Engineer: The target is ribosomal silencing factor RsfS, from unclassified Elusimicrobiota, and the binder is a 73-residue minibinder.

Target sequence: MSKINYLKLAKEAAKIADGKKCSAVLLLSMKKFTVIAEYFVIATAESSPQRNAVINAVEKHFNESGGPAVLHRDGRSSESWSALDYGGLIIHIMSPEARSFFCLEKIWDGARQLEF

Starting design: SVEEKIEELKKELEEVLEKGRAMLDEALEEIKESSSGSEVEELAKLAIGFFKPFVRIEKSIFEQRIKEVLENQ

In silico complex, binder last:
């Protein structure tokens, strides 16, 4: 009961990104590929306002549903790439250009893609 | 031990950054092979520009994990 269910949180974040019309939304199981998180959510947002809207919706949802506070965030004012770090869950939201030049998920090639 | 955990984190960060560098190098090579000279310069600047936030974000995540290890001793 005191442990955070990061899979549930990751699915909720992915659904929010998809509902905000992000493209190429991926939920990855990372346990065997990195020590920094159990799950990644990676999504593509067409604009900084869309990216910021997804970030705000995720943070609001977790706050209202008793989920964890974000540990740190980066890139909020960036044109291309923002990250939310919840510990066992990291959420990356990228512009189409950044996603095109960096297929971020290939750094941990073989990580299992999960349905949400 | 604390020292071992921190060293593992630093080693993983180095590996992640090295893989990101390799992806950048591959993108730059593809740009050179598939683009005209003036487009090469513009596309290369974009690819390099997207590598900067990658490095910053990965470093900040690993620094947070190192901080957590130090705070739990």
């Amino acid at each position: 009961m005191s442990k955070i269910n990061y899979l549930k949180l990751a699915k909720e974040a992915a659904k929010i990104a998809d509902g905000k019309k992000c493209s190429a939304v991926l939920l990855l199981s990372m346990k065997k590929f990195t020590v920094i998180a159990e799950y990644f959510v990676i999504a593509t947002a067409e604009s900084s306002p869309q990216r910021n809207a997804v970030i705000n919706a995720v943070e609001k949802h977790f706050n209202e549903s008793g989920g964890p506070a974000v540990l740190h965030r980066d890139g909020r004012s960036s044109e291309s790439w923002s990250a939310l770090d919840y510990g066992g869950l990291i959420i990356h939201i990228m512009s189409p250009e950044a996603r095109s030049f960096f297929c971020l998920e290939k750094i941990w090639d073989g990580a299992r893609q999960l349905e949400f | 031990s604390v020292e071992e955990k921190i060293e593992e984190l630093k080693k993983e960060l180095e590996e992640v950054l090295e893989k990101g560098r390799a992806m950048l190098d591959e993108a730059l090579e593809e740009i050179k092979e598939s683009s005209s000279g003036s487009e090469v310069e513009e596309l290369a600047k974009l690819a390099i520009g997207f590598f900067k936030p990658f490095v910053r974000i990965e470093k900040s995540i690993f620094e947070q994990r190192i901080k957590e290890v130090l705070e739990n001793q």

What is the site like?

Analyst: The target offers nonpolar side chains, including Ile36, Trp81, Phe101, Phe102 and Ile107, alongside polar His72, Asp74 and Asp85 on its strands. Two binder helices cover them. All structures and outcomes here are model predictions, so experiments might show something different.

Engineer: The first trial changes the binder's glutamine 64 to arginine, in helix 2, where it grazes the target's Asp85. What happens?

Analyst: The score is about level, so Gln64 stays. Arginine forms salt bridges with the target's Asp74 and Asp85, but binder Ser60 loses its hold on target His72, which may cancel the gain.

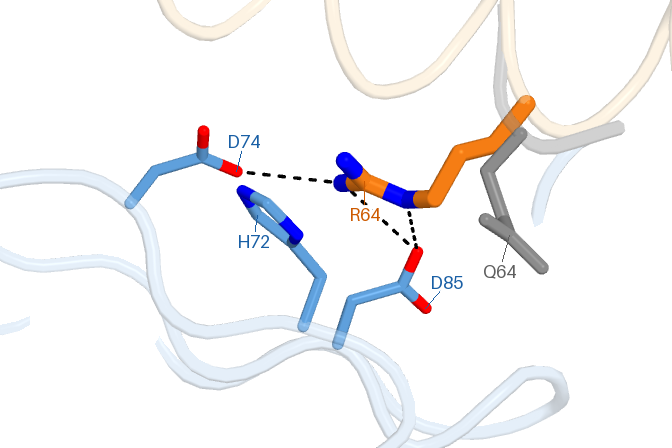
Glutamine 64 to arginine near His72, Asp74 and Asp85, with the old side chain gray, the new one orange and target residues blue. Each close-up shows one of several predicted models, with close polar atoms joined by dashes; a bond that most other predictions lack is treated as absent in the text.

Engineer: And alanine 27 to glutamate, in helix 1? The alanine just brushes the target's Phe101.

Analyst: The calculation strongly disfavors it, and it is dropped. Glu27 pairs with target Lys106, but contacts with target Val35, Phe101 and Trp108 are lost elsewhere, suggesting that the binder shifts.

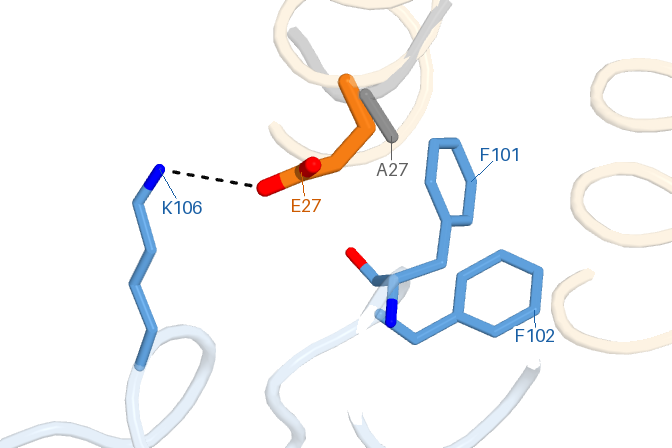
Alanine 27 to glutamate near target Phe101, Phe102 and Lys106, with the old binder overlaid on the new pose.

Engineer: Next come glutamate 12 to aspartate, arginine 56 to glutamate and isoleucine 57 to valine, together. In helix 1, Glu12 hydrogen-bonds to target Thr34 and Val35. In helix 2, Arg56 pairs with target Asp74, and Ile57 rests against target Asp74, Trp81 and Ala83.

Analyst: The set is predicted to bind worse and is discarded. Asp12 keeps the hydrogen bonds, but Glu56 loses the salt bridge and Val57 no longer reaches Ala83. Charge repulsion and looser packing are plausible causes, though they cannot be separated.

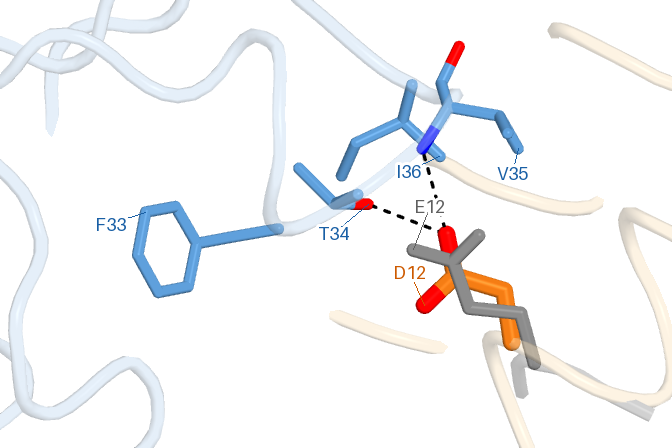
Glutamate 12 to aspartate near target Thr34, Val35 and Ile36.

Engineer: What about proline 53 to isoleucine, where helix 2 lies against the target's Trp81?

Analyst: That is superior by the score and becomes the best design so far. Ile53 still meets Trp81, and binder Arg56 gains a salt bridge to target Glu79. Removing a proline may steady the helix while preserving a nonpolar contact.

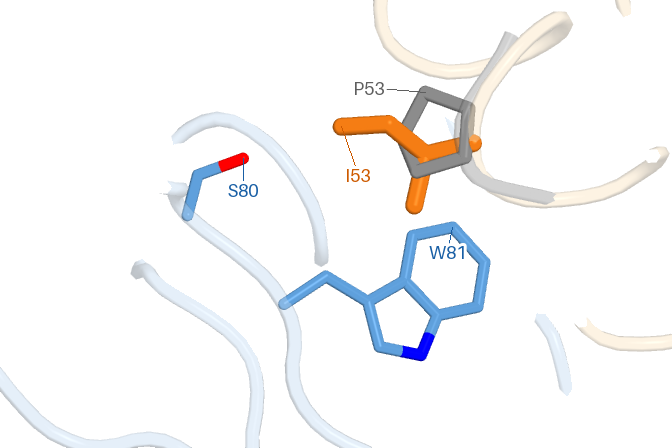
Proline 53 to isoleucine beside target Ser80 and Trp81.

Engineer: With Ile53 carried forward, how does phenylalanine 54 to tryptophan fare? This helix 2 ring sits among the target's Trp81, Phe102, Leu104 and Ile107.

Analyst: It is predicted to bind far worse, so Phe54 stays. The variant cannot be placed reliably on the target. The larger ring probably overfills the pocket.

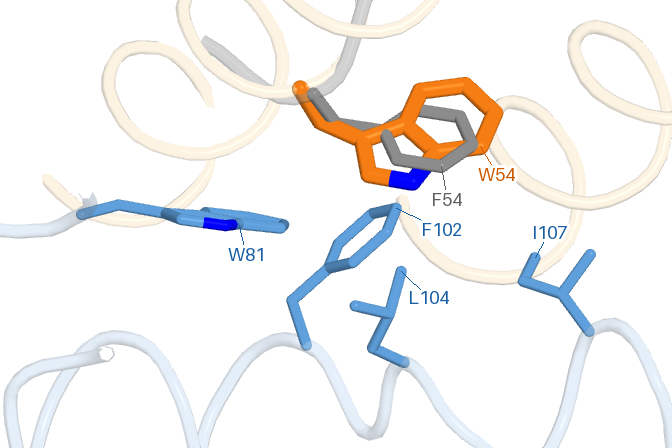
Phenylalanine 54 to tryptophan, overlaid on the earlier pose, among target Trp81, Phe102, Leu104 and Ile107.

Engineer: And glutamate 18 to lysine, at a helix 1 position with no lasting target contact?

Analyst: The calculation has no real preference, and Glu18 remains. Lysine finds no steady partner either, which likely explains why reversing the charge matters little.

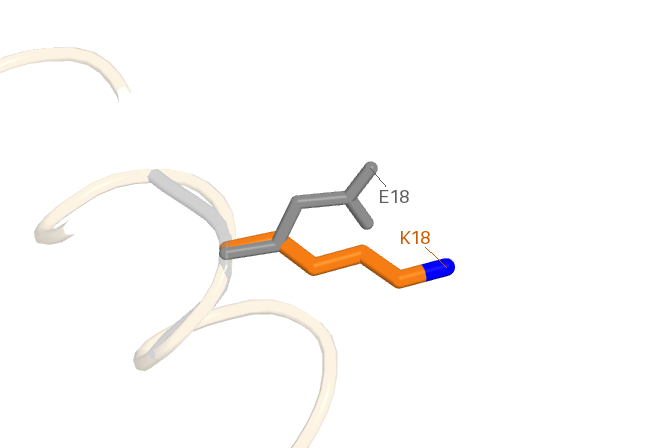
Glutamate 18 to lysine, with no target residue near enough to draw.

Engineer: Also in helix 1, what of glutamate 8 to asparagine? The glutamate skims the target's Val35.

Analyst: Predicted binding is essentially unchanged, and the substitution is not kept. Asn8 has no persistent contact, so the original touch seems dispensable.

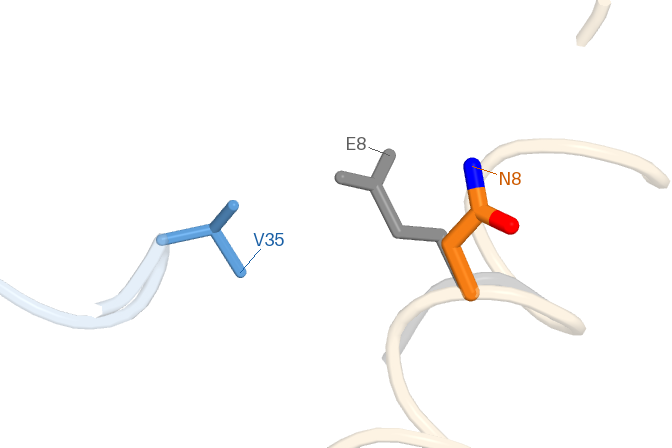
Glutamate 8 to asparagine near target Val35.

Engineer: How about leucine 43 to glutamate, in helix 2, in light contact with the target's Phe101?

Analyst: It roughly ties by the score, leaving Leu43 in place. Glutamate touches Phe101 just as lightly, perhaps leaving its charge exposed to water.

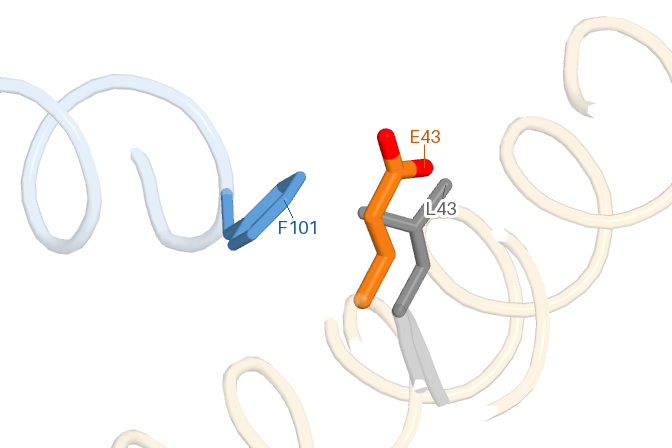
Leucine 43 to glutamate near target Phe101.

Engineer: Then arginine 65 to glutamine, in helix 2. The arginine lies against the target's Ile36 and Gly87, hydrogen-bonds to their backbones and forms a salt bridge with Asp85.

Analyst: This is far inferior by the score and is set aside. No dependable bound arrangement emerges. Shorter, neutral glutamine presumably cannot reproduce that network.

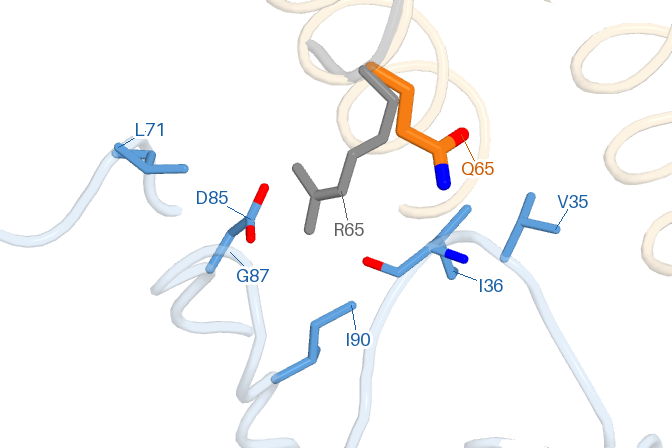
Arginine 65 to glutamine, overlaid on the earlier pose, near target Ile36, Asp85 and Gly87.

Engineer: What does isoleucine 57 to histidine do, against the target's Asp74, Trp81 and Ala83?

Analyst: It is heavily disfavored by the calculation, so Ile57 stays. Histidine keeps those neighbors and adds hydrogen bonds to Asp74 and the Trp81 backbone. These may not repay the cost of burying a polar ring.

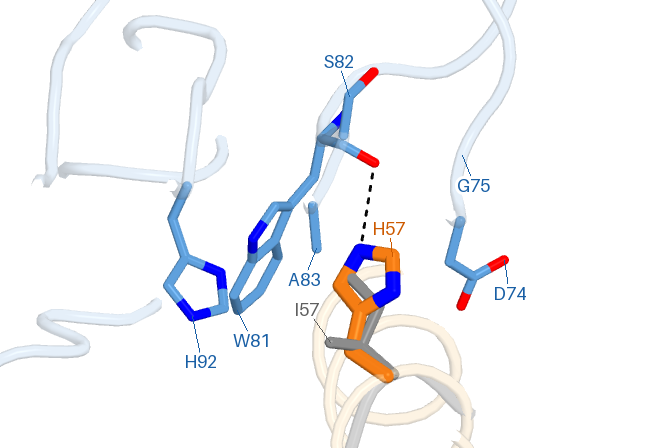
Isoleucine 57 to histidine near target Asp74, Trp81 and Ala83.

Engineer: And leucine 9 to isoleucine, where helix 1 grazes the target's Val35 and Ile36?

Analyst: It is predicted to bind about equally well, and Leu9 is retained. Ile9 brushes only Val35, and despite some added packing nearby, this edge seems to accept either shape.

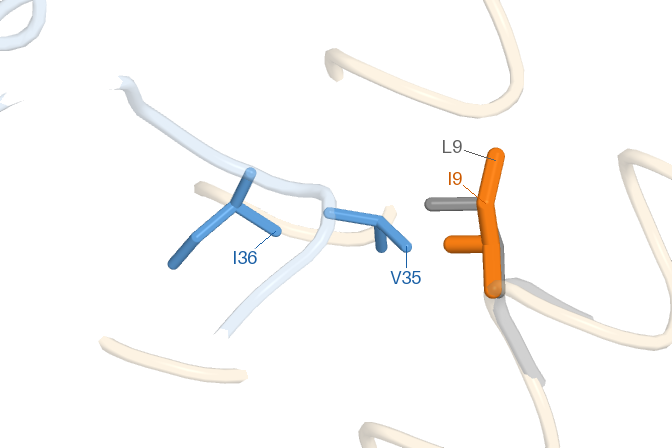
Leucine 9 to isoleucine beside target Val35 and Ile36.

Engineer: Back at the contact with target Asp74, Trp81 and Ala83, what about isoleucine 57 to lysine?

Analyst: Predicted binding is much worse, and lysine is rejected. Its placement is uncertain. Even with Asp74 nearby, a charged side chain probably suits this snug spot poorly.

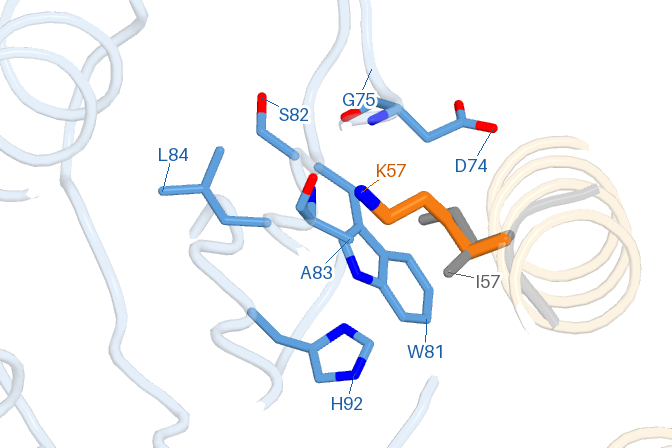
Isoleucine 57 to lysine, overlaid on the earlier pose, near target Asp74, Trp81 and Ala83.

Engineer: Next is serine 60 to asparagine, in helix 2. The serine hydrogen-bonds to the target's His72.

Analyst: The calculation favors it, so Asn60 joins Ile53 in the best design so far. It rests against His72 and hydrogen-bonds to both that residue and target Asp74. Its longer reach likely helps it span the pair.

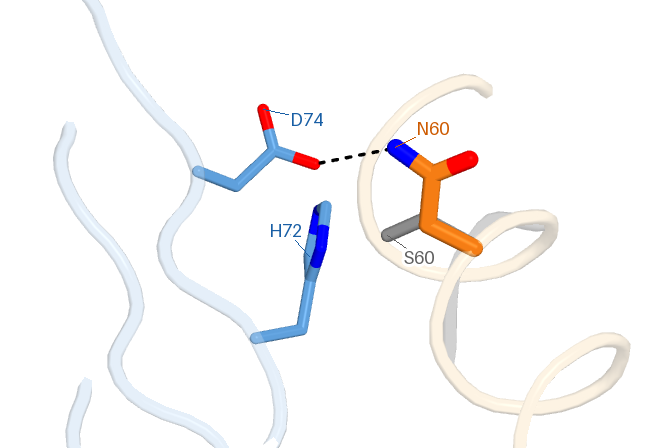
Serine 60 to asparagine beside target His72 and Asp74.

Engineer: What about arginine 65 to methionine, at the link to the target's Ile36, Asp85 and Gly87?

Analyst: By the score it is far inferior, and Arg65 stays. As with glutamine, no trustworthy complex results, suggesting that length cannot replace arginine's charge and hydrogen bonds.

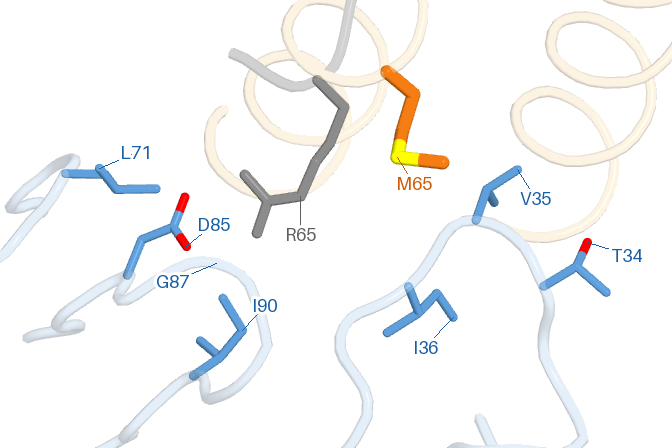
Arginine 65 to methionine near target Ile36, Asp85 and Gly87.

Engineer: Another trial combines glycine 20 to valine, isoleucine 53 to histidine and isoleucine 57 to tyrosine. Gly20, in helix 1, scarcely reaches target Phe102 and Ile107. Both isoleucines touch target Trp81, and Ile57 also meets Asp74 and Ala83.

Analyst: The combination is predicted to bind far worse, and none of it is kept. Val20 settles against Ile107, His53 leaves Trp81 for target Glu79, and Tyr57 keeps the same neighbors. Crowding at 57 or lost packing at 53 could be responsible, but neither is isolated.

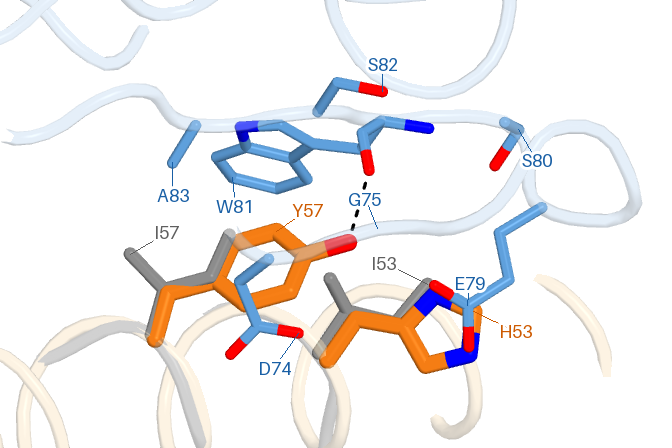
Isoleucine 57 to tyrosine and isoleucine 53 to histidine near target Asp74, Glu79, Trp81 and Ala83.

Engineer: And methionine 23 to glutamine, alanine 27 to glutamate and phenylalanine 62 to tyrosine together? In helix 1, Met23 contacts target Phe102, Cys103, Lys106 and Ile107, while Ala27 brushes Phe101. In helix 2, Phe62 leans on target Ile36.

Analyst: This set is favored by the calculation, and all three carry forward. Gln23 retains Phe102 and Cys103, adding a hydrogen bond to the latter's backbone. Glu27 lies against Phe101, Tyr62 stays on Ile36, and binder Glu58 replaces Val16 against target Trp108. The new hydrogen bond may help, but no single substitution can take the credit. Glu27 alone is strongly disfavored in the starting design, so its effect seems to depend on context.

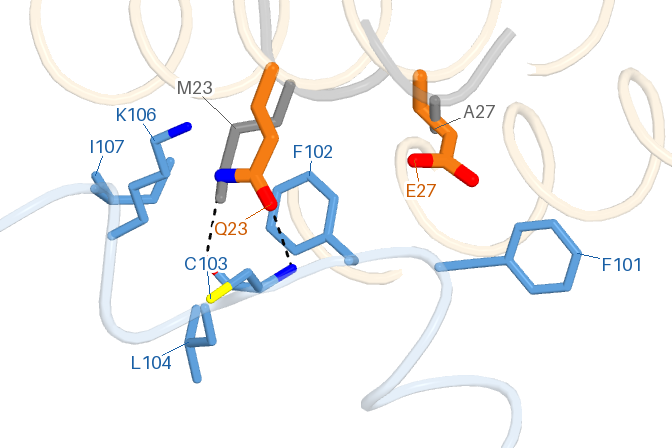
Methionine 23 to glutamine and alanine 27 to glutamate near target Phe101, Phe102, Cys103 and Lys106.

Engineer: Which design is best overall?

Analyst: That one, carrying Gln23, Glu27, Ile53, Asn60 and Tyr62. It is far superior to the start by the score, and its interface is predicted with confidence.

Final design: SVEEKIEELKKELEEVLEKGRAQLDEELEEIKESSSGSEVEELAKLAIGFFKIFVRIEKNIYEQRIKEVLENQ

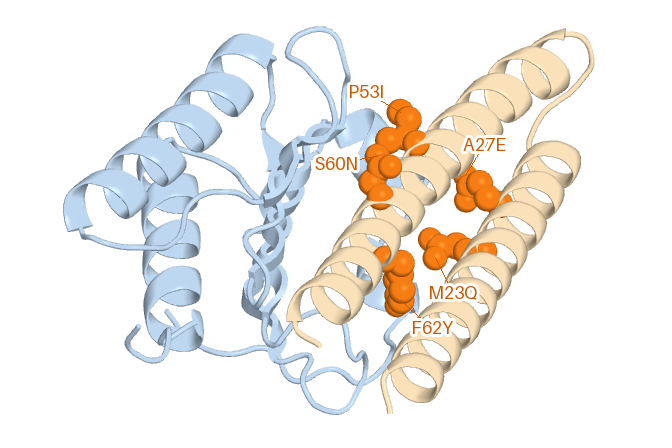
The whole final complex, with the target pale blue, the binder pale orange and side chains that differ from the start as orange spheres.

Engineer: So what does this target want from a binder?

Analyst: The predictions favor a nonpolar face on helix 2, with Phe50 on target Phe101, Ile53, Phe54 and Ile57 around target Trp81, and Ile61 and an aromatic residue at 62 on target Ile36. Polar partners border it: Arg56 for target Asp74 and Glu79, Asn60 for target His72 and Asp74, and Arg65 for target Asp85 and the nearby backbone. Helix 1 adds hydrogen bonds through Glu12 and Gln23.

Binder positions 8, 9, 18, 43 and 64 tolerate the substitutions tried. The predictions argue against proline at 53, a larger ring at 54, charged or ring-shaped side chains at 57, and giving up arginine at 65. An extra salt bridge or hydrogen bond does not by itself ensure better predicted binding.